Researcher: The target is the actinomycete small ribosomal subunit protein bS6: MMIGYEILLMLDPELPDDRQEEIVARVREGIEGSGGSWGAHDVWGRRRLAYEIDHKAEGVYHLLTFDAEPEALAEVSRVLKITDGVMRHLAVKRTEATGPARPLETRVEHRQDSEDQATPVG

The starting nanobody is: EVQLVESGGGLVQPGGSLRLSCAASDYLSNFIVMGWYRQAPGKGREFVAAIFIFGNIDYADSVKGRFTISRDNSKNTVYLQMNSLRAEDTAVYYCAARKLGSGGRDYWGQGTQVTVSS

The predicted pose of the binder on its target:
Amino acid sequence: MMIGYEILLMLDPELPDDRQEEIVARVREGIEGSGGSWGAHDVWGRRRLAYEIDHKAEGVYHLLTFDAEPEALAEVSRVLKITDGVMRHLAVKRTEATGPARPLETRVEHRQDSEDQATPVG
Amino acid sequence: EVQLVESGGGLVQPGGSLRLSCAASDYLSNFIVMGWYRQAPGKGREFVAAIFIFGNIDYADSVKGRFTISRDNSKNTVYLQMNSLRAEDTAVYYCAARKLGSGGRDYWGQGTQVTVSS
């Protein structure tokens, strides 16, 4: 039984980009290898709190959206808990939004097909 | 349904300051990220600043050092303190948020006008 989930990862801001991608790729492999389907991956950059600008950044955020069985989510969560560089993670069930696109935070990974701006009349 | 209401816009001279507020109709802890975007006439909407659920903050390069985003969880409100304002900061400023577990749904306020003019 497939359920829509989101995992919010907070990764160590000192991790190189390729290490961050490796962590995400392992999550994707775990989801797809268990029969789930990968959805989206959004990233928000490495920024510091205002009054602690010279202090270490709090982390880099990755939002992972996918459909999976609960057991696959549990296994991915367990692996994340012991993965170096993962400072925090939070898994939640996705409350289905009916609207597909969200220009504000959409990364280019979404299929960028102009088809969605389709012919008007229908 | 989440509502975001901006306030604090107005007319100000170059070098002046304004503080924008965005009141949310939900607890701030339900949002992965909240922030500010702006749109000047004839231009696309541009990112200004964001604050994340665990406290990380991100700024557009054009506003770093001049703008400060903050929040008050007890008032469900996010603020944008804008100092050293310039003519190019003139825009409608929008509060935006992404709710945790929403499948990517973003919420937007109706905007507040900021005009920097000498």
């Amino acid at each position: 039984m497939m359920i829509g989930y989101e995992i919010l990862l907070m990764l160590d801001p000192e991790l190189p980009d390729d290490r961050q991608e490796e962590i995400v790729a392992r999550v994707r492999e775990g989801i797809e290898g268990s029969g789930g389907s990968w959805g989206a991956h959004d990233v928000w950059g490495r920024r510091r709190l205002a009054y602690e600008i010279d202090h270490k950044a709090e982390g880099v955020y990755h939002l992972l959206t996918f459909d999976a069985e609960p057991e696959a989510l549990a296994e991915v969560s367990r692996v994340l808990k012991i993965t170096d560089g993962v400072m925090r993670h939070l898994a939640v069930k996705r409350t289905e939004a009916t609207g597909p696109a969200r220009p504000l935070e959409t990364r280019v990974e979404h299929r960028q097909d102009s088809e969605d701006q389709a012919t008007p009349v229908g | 349904e989440v509502q975001l209401v901006e306030s604090g816009g107005g007319l100000v001279q170059p070098g002046g300051s304004l503080r924008l507020s965005c009141a949310a109709s939900d607890y701030l802890s339900n949002f992965i990220v909240m922030g500010w975007y702006r749109q000047a006439p004839g231009k696309g909407r541009e990112f200004v600043a964001a604050i994340f659920i665990f406290g990380n903050i991100d700024y557009a390069d054009s506003v770093k050092g001049r703008f400060t985003i903050s929040r008050d969880n007890s008032k469900n409100t996010v603020y944008l303190q804008m100092n050293s304002l310039r003519a190019e900061d003139t825009a409608v400023y929008y509060c935006a948020a992404r709710k945790l577990g929403s499948g990517g749904r973003d919420y937007w306020g109706q905007g507040t006008q900021v005009t920097v003019s000498s």

How does it sit?

Modeller: Every structure and binding outcome here is a computational estimate, and none has been measured. Numbering runs sequentially along each chain. The binder lies across the target's strands, with CDR1's I32 against L8, W44 and L63. In CDR2, F52 meets the target's W44 and Y61, F54 meets M10, Y61 and R88, and D58 forms a salt bridge with R47. The CDR3 backbone hydrogen-bonds to the target's E6 and T95.

Researcher: What does D106L do in CDR3?

Modeller: It ranks better and becomes the best design so far. The aspartate lay against the target's R102, while leucine finds no lasting partner. The binder repositions, parting its R98 from R102 and its Y37 from the target's L104. Separating the like-charged arginines may help, but no new leucine contact explains the gain.

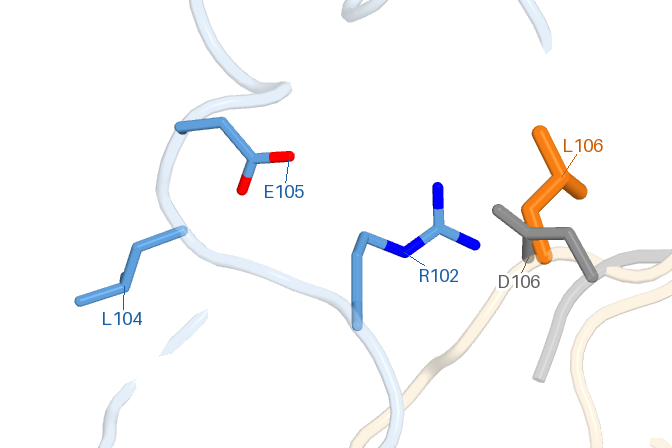
D106L near the target's R102, L104 and E105, with the old side chain gray, the new one orange and target residues blue. These views use one predicted model apiece and draw its polar contacts as dashes; some don't hold up in repeat predictions, and the text doesn't count them.

Researcher: Keeping L106, what about I32Y/F54W/G101Y?

Modeller: That ranks far worse, with no reliable placement on the target. All three residues grow at established contacts, so crowding is plausible, but no single mutation can be blamed.

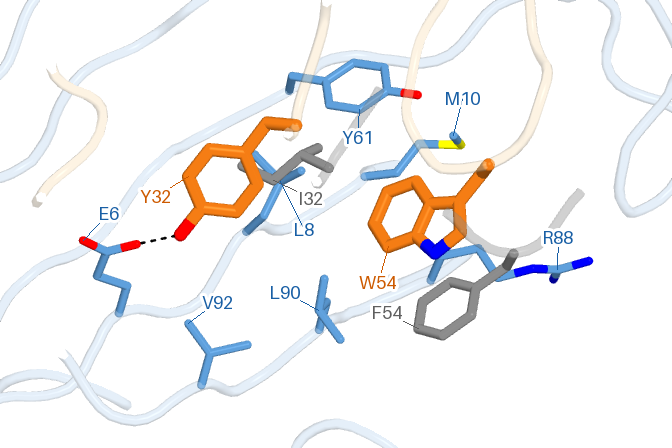
F54W and I32Y with the target's L8, M10, Y61 and R88.

Researcher: And L100I in CDR3?

Modeller: It underperforms in silico. Leucine rests against the target's L8 and L90; isoleucine, in an altered pose, keeps L90 but trades L8 for V92. Branching nearer the backbone may suit this hydrophobic patch less well.

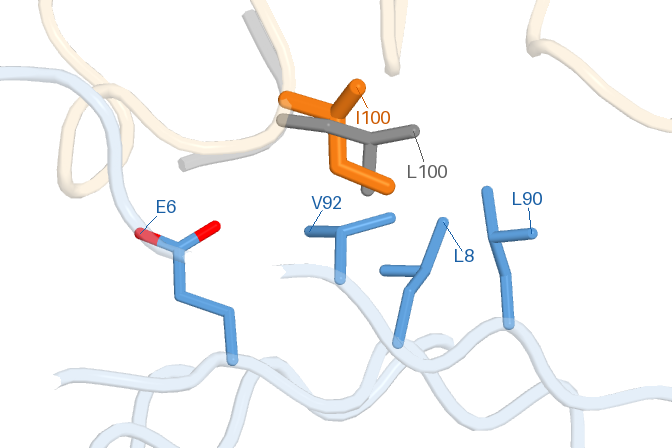
L100I with the target's L8, L90 and V92.

Researcher: How does N56S fare in CDR2?

Modeller: It ranks worse. Serine keeps the hydrogen bond to the target's Y61 but leaves its E58 for R47 and L49. The binder resettles and gains contacts elsewhere, including a backbone bond to the target's A50, so extra contacts alone do not ensure improvement.

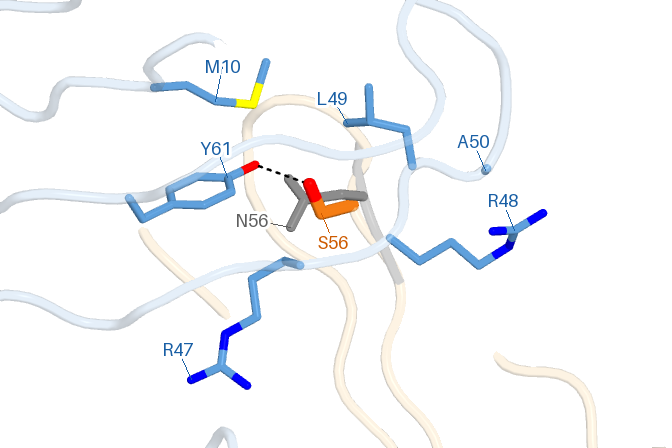
N56S near the target's R47, L49 and Y61, with the old binder laid onto the new pose.

Researcher: What about R98F in CDR3?

Modeller: It is predicted to weaken binding. Arginine touches the target's W44 and V121, whereas phenylalanine keeps only W44 as the binder moves. The ring may lack the necessary reach.

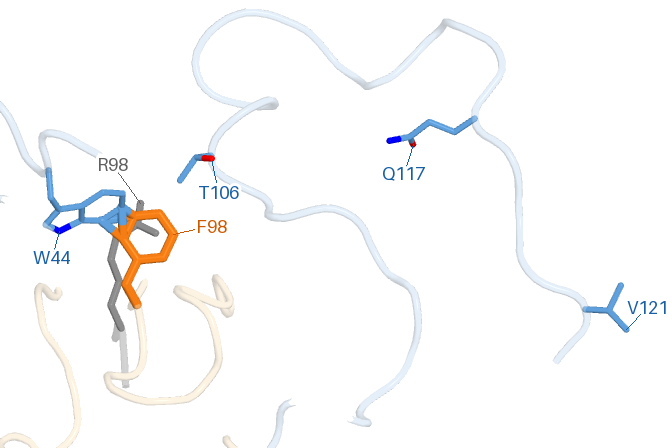
R98F with the target's W44 and V121.

Researcher: And F52K/F54Q/G101Q?

Modeller: This ranks far worse, and its position is uncertain. Polar side chains replace both aromatics at the target's Y61, and the glycine bonded to E6 and T95 gains bulk. Any of these could be responsible.

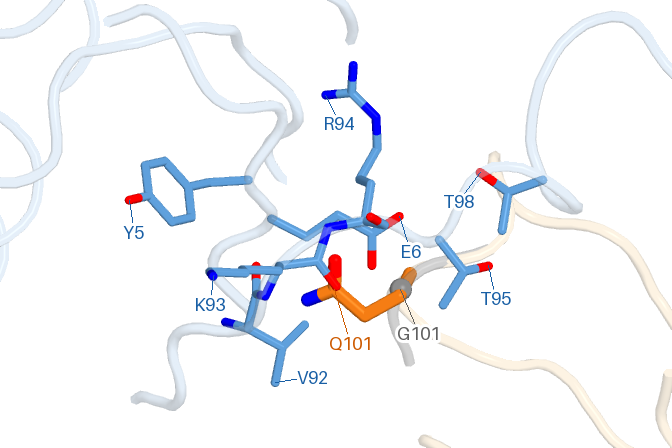
G101Q near the target's E6 and T95, laid onto the earlier design's pose.

Researcher: How about I32L/I53P/S102A?

Modeller: It underperforms heavily in silico, without a dependable pose. I32 filled a hydrophobic site, I53 grazed the target's L8, Y61 and L90, and S102's backbone bonded to E6. Proline could distort CDR2, though its effect is not isolated.

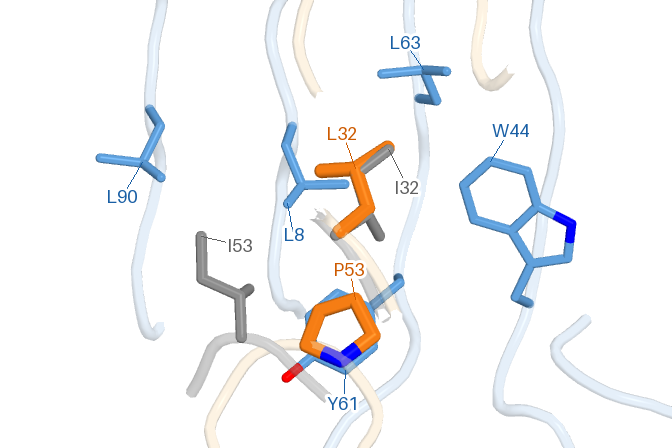
I32L and I53P near the target's L8, W44, Y61 and L63, laid onto the earlier design's pose.

Researcher: What happens with I32T/F52V/G103H?

Modeller: The design ranks far worse and yields no trustworthy complex. Positions 32 and 52 lose hydrophobic surface facing the target's strands, while histidine may crowd the backbone's approach to its E6.

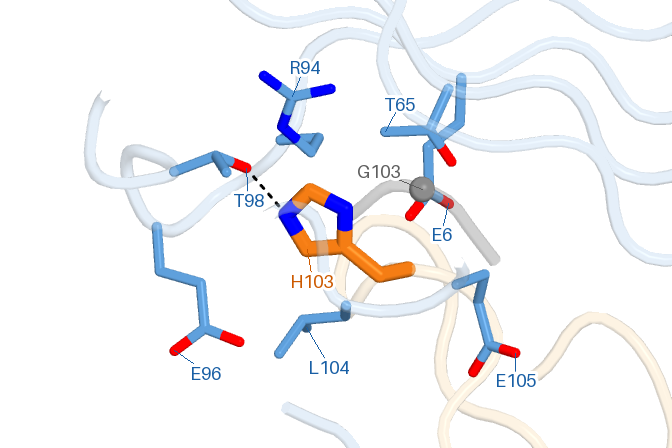
G103H with the target's E6, T65 and R94.

Researcher: And I32D/S102I/L106Q?

Modeller: It is computed to be highly unfavorable, with no clear docking position. A charge beside the target's L8 and L63 is one plausible cost, and isoleucine could disturb the turn at E6. L106 had no stable contact to lose.

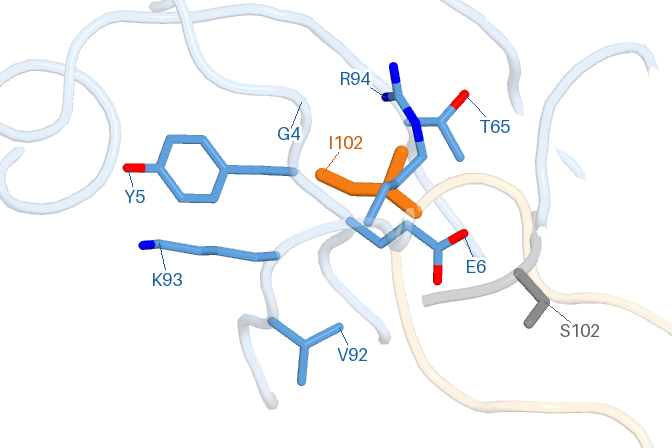
S102I near the target's E6, T65 and V92, laid onto the earlier design's pose.

Researcher: What does I32N do alone?

Modeller: It ranks far worse. The binder shifts, and asparagine still meets the target's L8 and W44 but loses L63. This single mutation suggests that the site needs a nonpolar side chain.

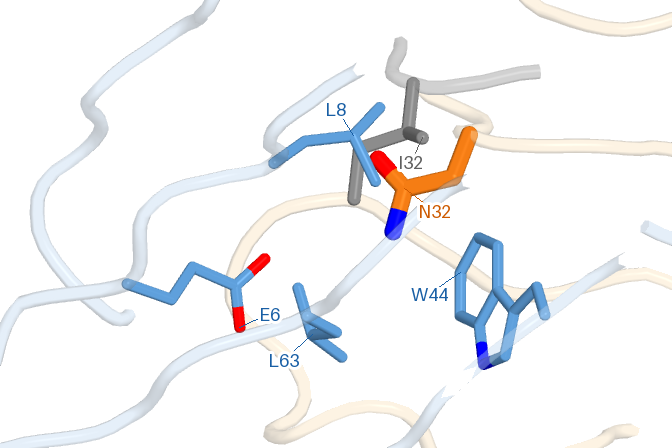
I32N with the target's L8, W44 and L63.

Researcher: How does V33A/K99L/L106D compare?

Modeller: It underperforms by a wide margin in silico. In a changed pose, alanine only brushes the target's W44, where valine touched V121. Positions 99 and 106 have no persistent partners before or after. Undoing D106L may contribute, but the contacts explain little.

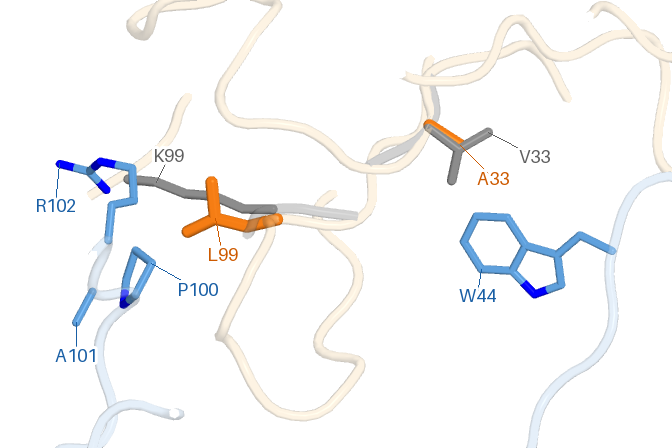
V33A and K99L near the target's W44 and R102, with the old binder laid onto the new pose.

Researcher: And V33I/D58E/K99R?

Modeller: It ranks about the same, so D106L alone remains the best design so far. As the binder adjusts, I33 meets the target's W44 instead of V121, position 58 loses its salt bridge to R47, and R99 skims T95. The bridge may be dispensable, or its loss offset.

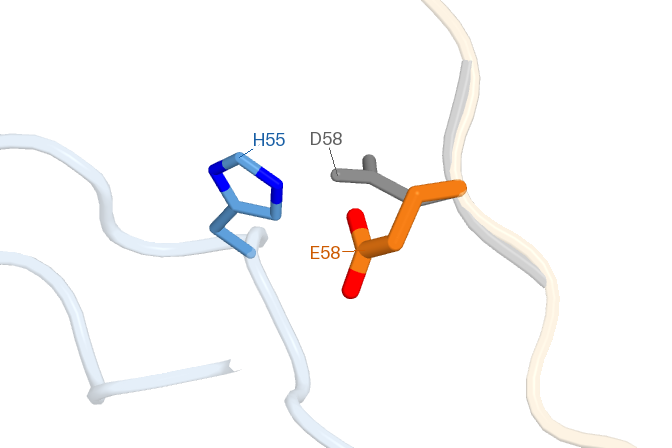
D58E near the target's H55, with the old binder laid onto the new pose.

Researcher: What about F54M?

Modeller: That is computed to be unfavorable. The pose changes, and methionine retains the target's M10 and Y61 but loses R88. A flat aromatic ring probably covers this surface better than a flexible chain.

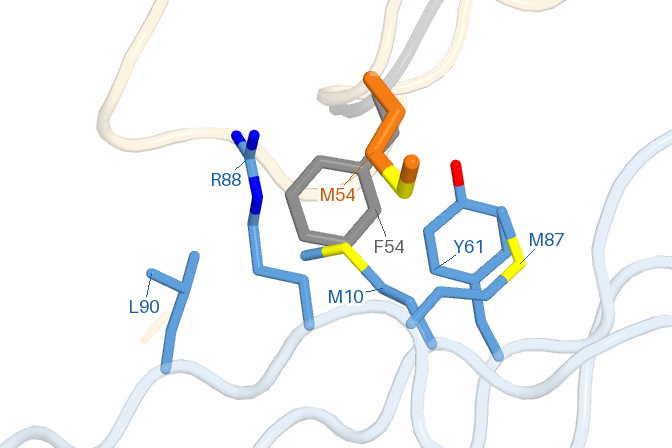
F54M with the target's M10, Y61 and R88.

Researcher: And R98K?

Modeller: It ranks worse. Like phenylalanine, lysine keeps the target's W44 but loses V121 in a shifted pose. Positive charge alone seems insufficient, so arginine's length and flat tip may matter.

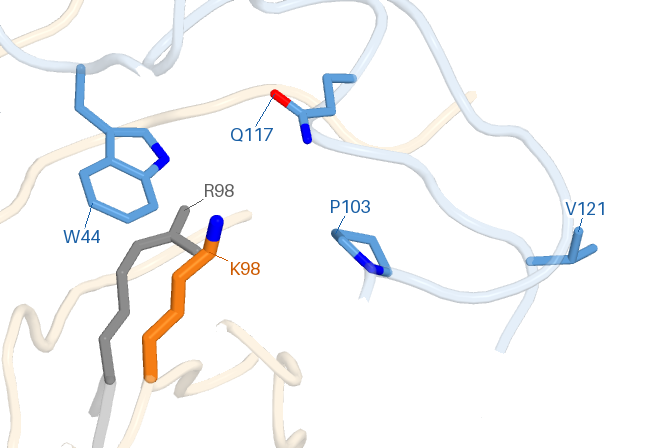
R98K with the target's W44 and V121.

Researcher: How does N56Y fare?

Modeller: It is predicted to weaken binding. Tyrosine touches the target's G45, E58 and Y61 but loses asparagine's hydrogen bond to Y61, although F54's backbone gains one as the binder moves. Since serine kept that bond and also fell short, asparagine's size and polarity may both count.

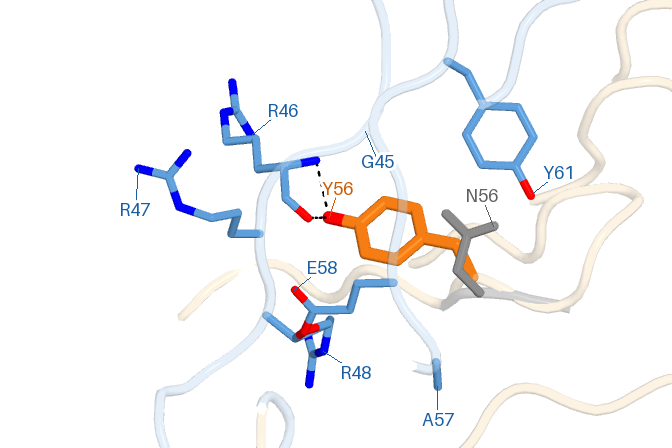
N56Y near the target's G45, E58 and Y61, with the old binder laid onto the new pose.

Researcher: What about F54W/D58E/K99R?

Modeller: It outperforms the best design so far in silico and takes its place. In the new pose, tryptophan keeps the target's M10, Y61 and R88, adds L8, H89 and L90, and hydrogen-bonds to E109. The binder's E58 trades the R47 salt bridge for contact with the target's G45, and R99 grazes R102. D58E/K99R brought no gain alongside V33I, which points toward the larger ring without isolating it.

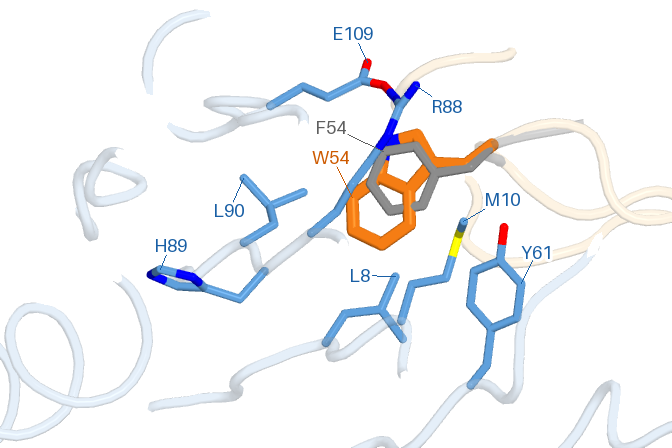
F54W among the target's L8, M10, Y61, R88, H89, L90 and E109, with the old binder laid onto the new pose.

Researcher: On that background, what does G104L do in CDR3?

Modeller: It ranks worse. Glycine lightly touched the target's E6 and L63; leucine meets D42 instead, and the binder moves. A greasy side chain beside an acid, or lost loop flexibility, could explain this.

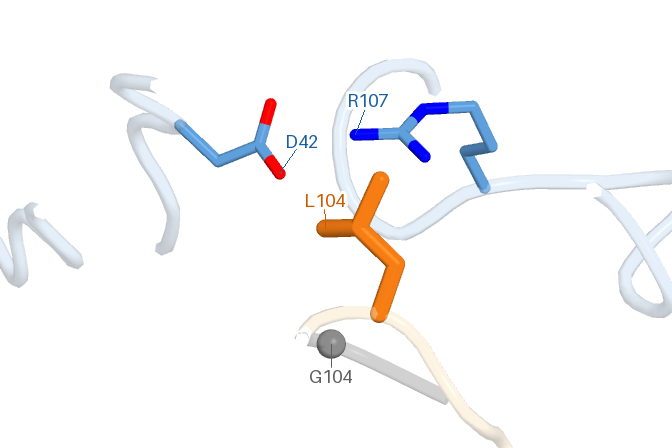
G104L near the target's D42 and R107, with the old binder laid onto the new pose.

Researcher: And V33N in CDR1?

Modeller: It is predicted to strengthen binding and is kept. Valine had no consistent contact in this background, and asparagine only brushes the target's W44. The pose adjusts, and the binder's I32, F52 and W54 lose contacts with W44, G45 and E109, respectively. These changes do not account for the gain.

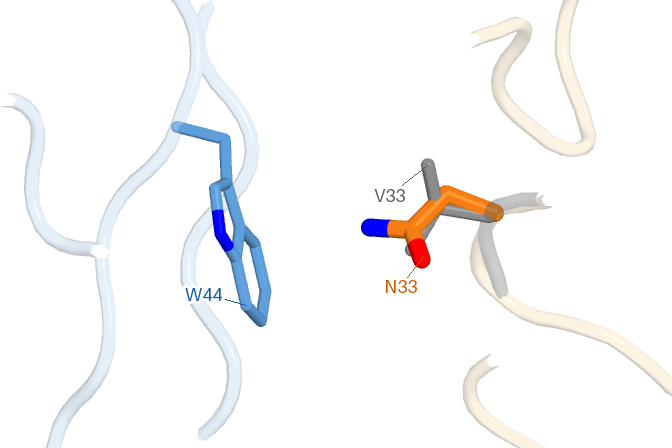
V33N near the target's W44, with the old binder laid onto the new pose.

Researcher: Which design is best overall?

Modeller: The one carrying V33N/F54W/D58E/K99R/D106L, which ranks far better than the start and has a confidently predicted interface: EVQLVESGGGLVQPGGSLRLSCAASDYLSNFINMGWYRQAPGKGREFVAAIFIWGNIEYADSVKGRFTISRDNSKNTVYLQMNSLRAEDTAVYYCAARRLGSGGRLYWGQGTQVTVSS

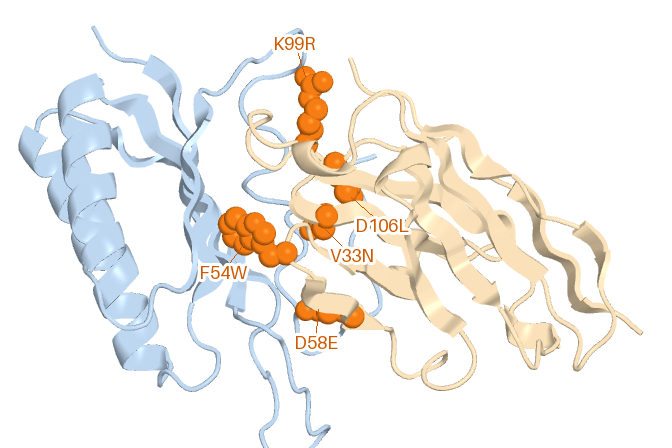
The final complex, with the target pale blue, the binder pale orange and side chains that differ from the start as orange spheres.

Researcher: What does this target want from a binder?

Modeller: The predictions favor hydrophobic cover for its strands: I32 against the target's L8 and L63, L100 against L8 and L90, and F52 against W44 and Y61. Position 54 suits a broad aromatic, with tryptophan spanning the target's L8, M10, Y61 and R88 through L90.

Around that core, they favor arginine at 98 against the target's W44, and asparagine at 56, hydrogen-bonded to the backbone of the target's E58 and G59. The binder's G101, S102 and G103 bond through their backbones to the target's E6, with G101 also holding T95. Small residues seem safest there, although those positions were changed only in combinations.

The predictions argue against a polar residue at 32, methionine at 54, isoleucine at 100 and leucine at 104. N33 and L106 are favored despite making little or no contact, for reasons that remain unclear.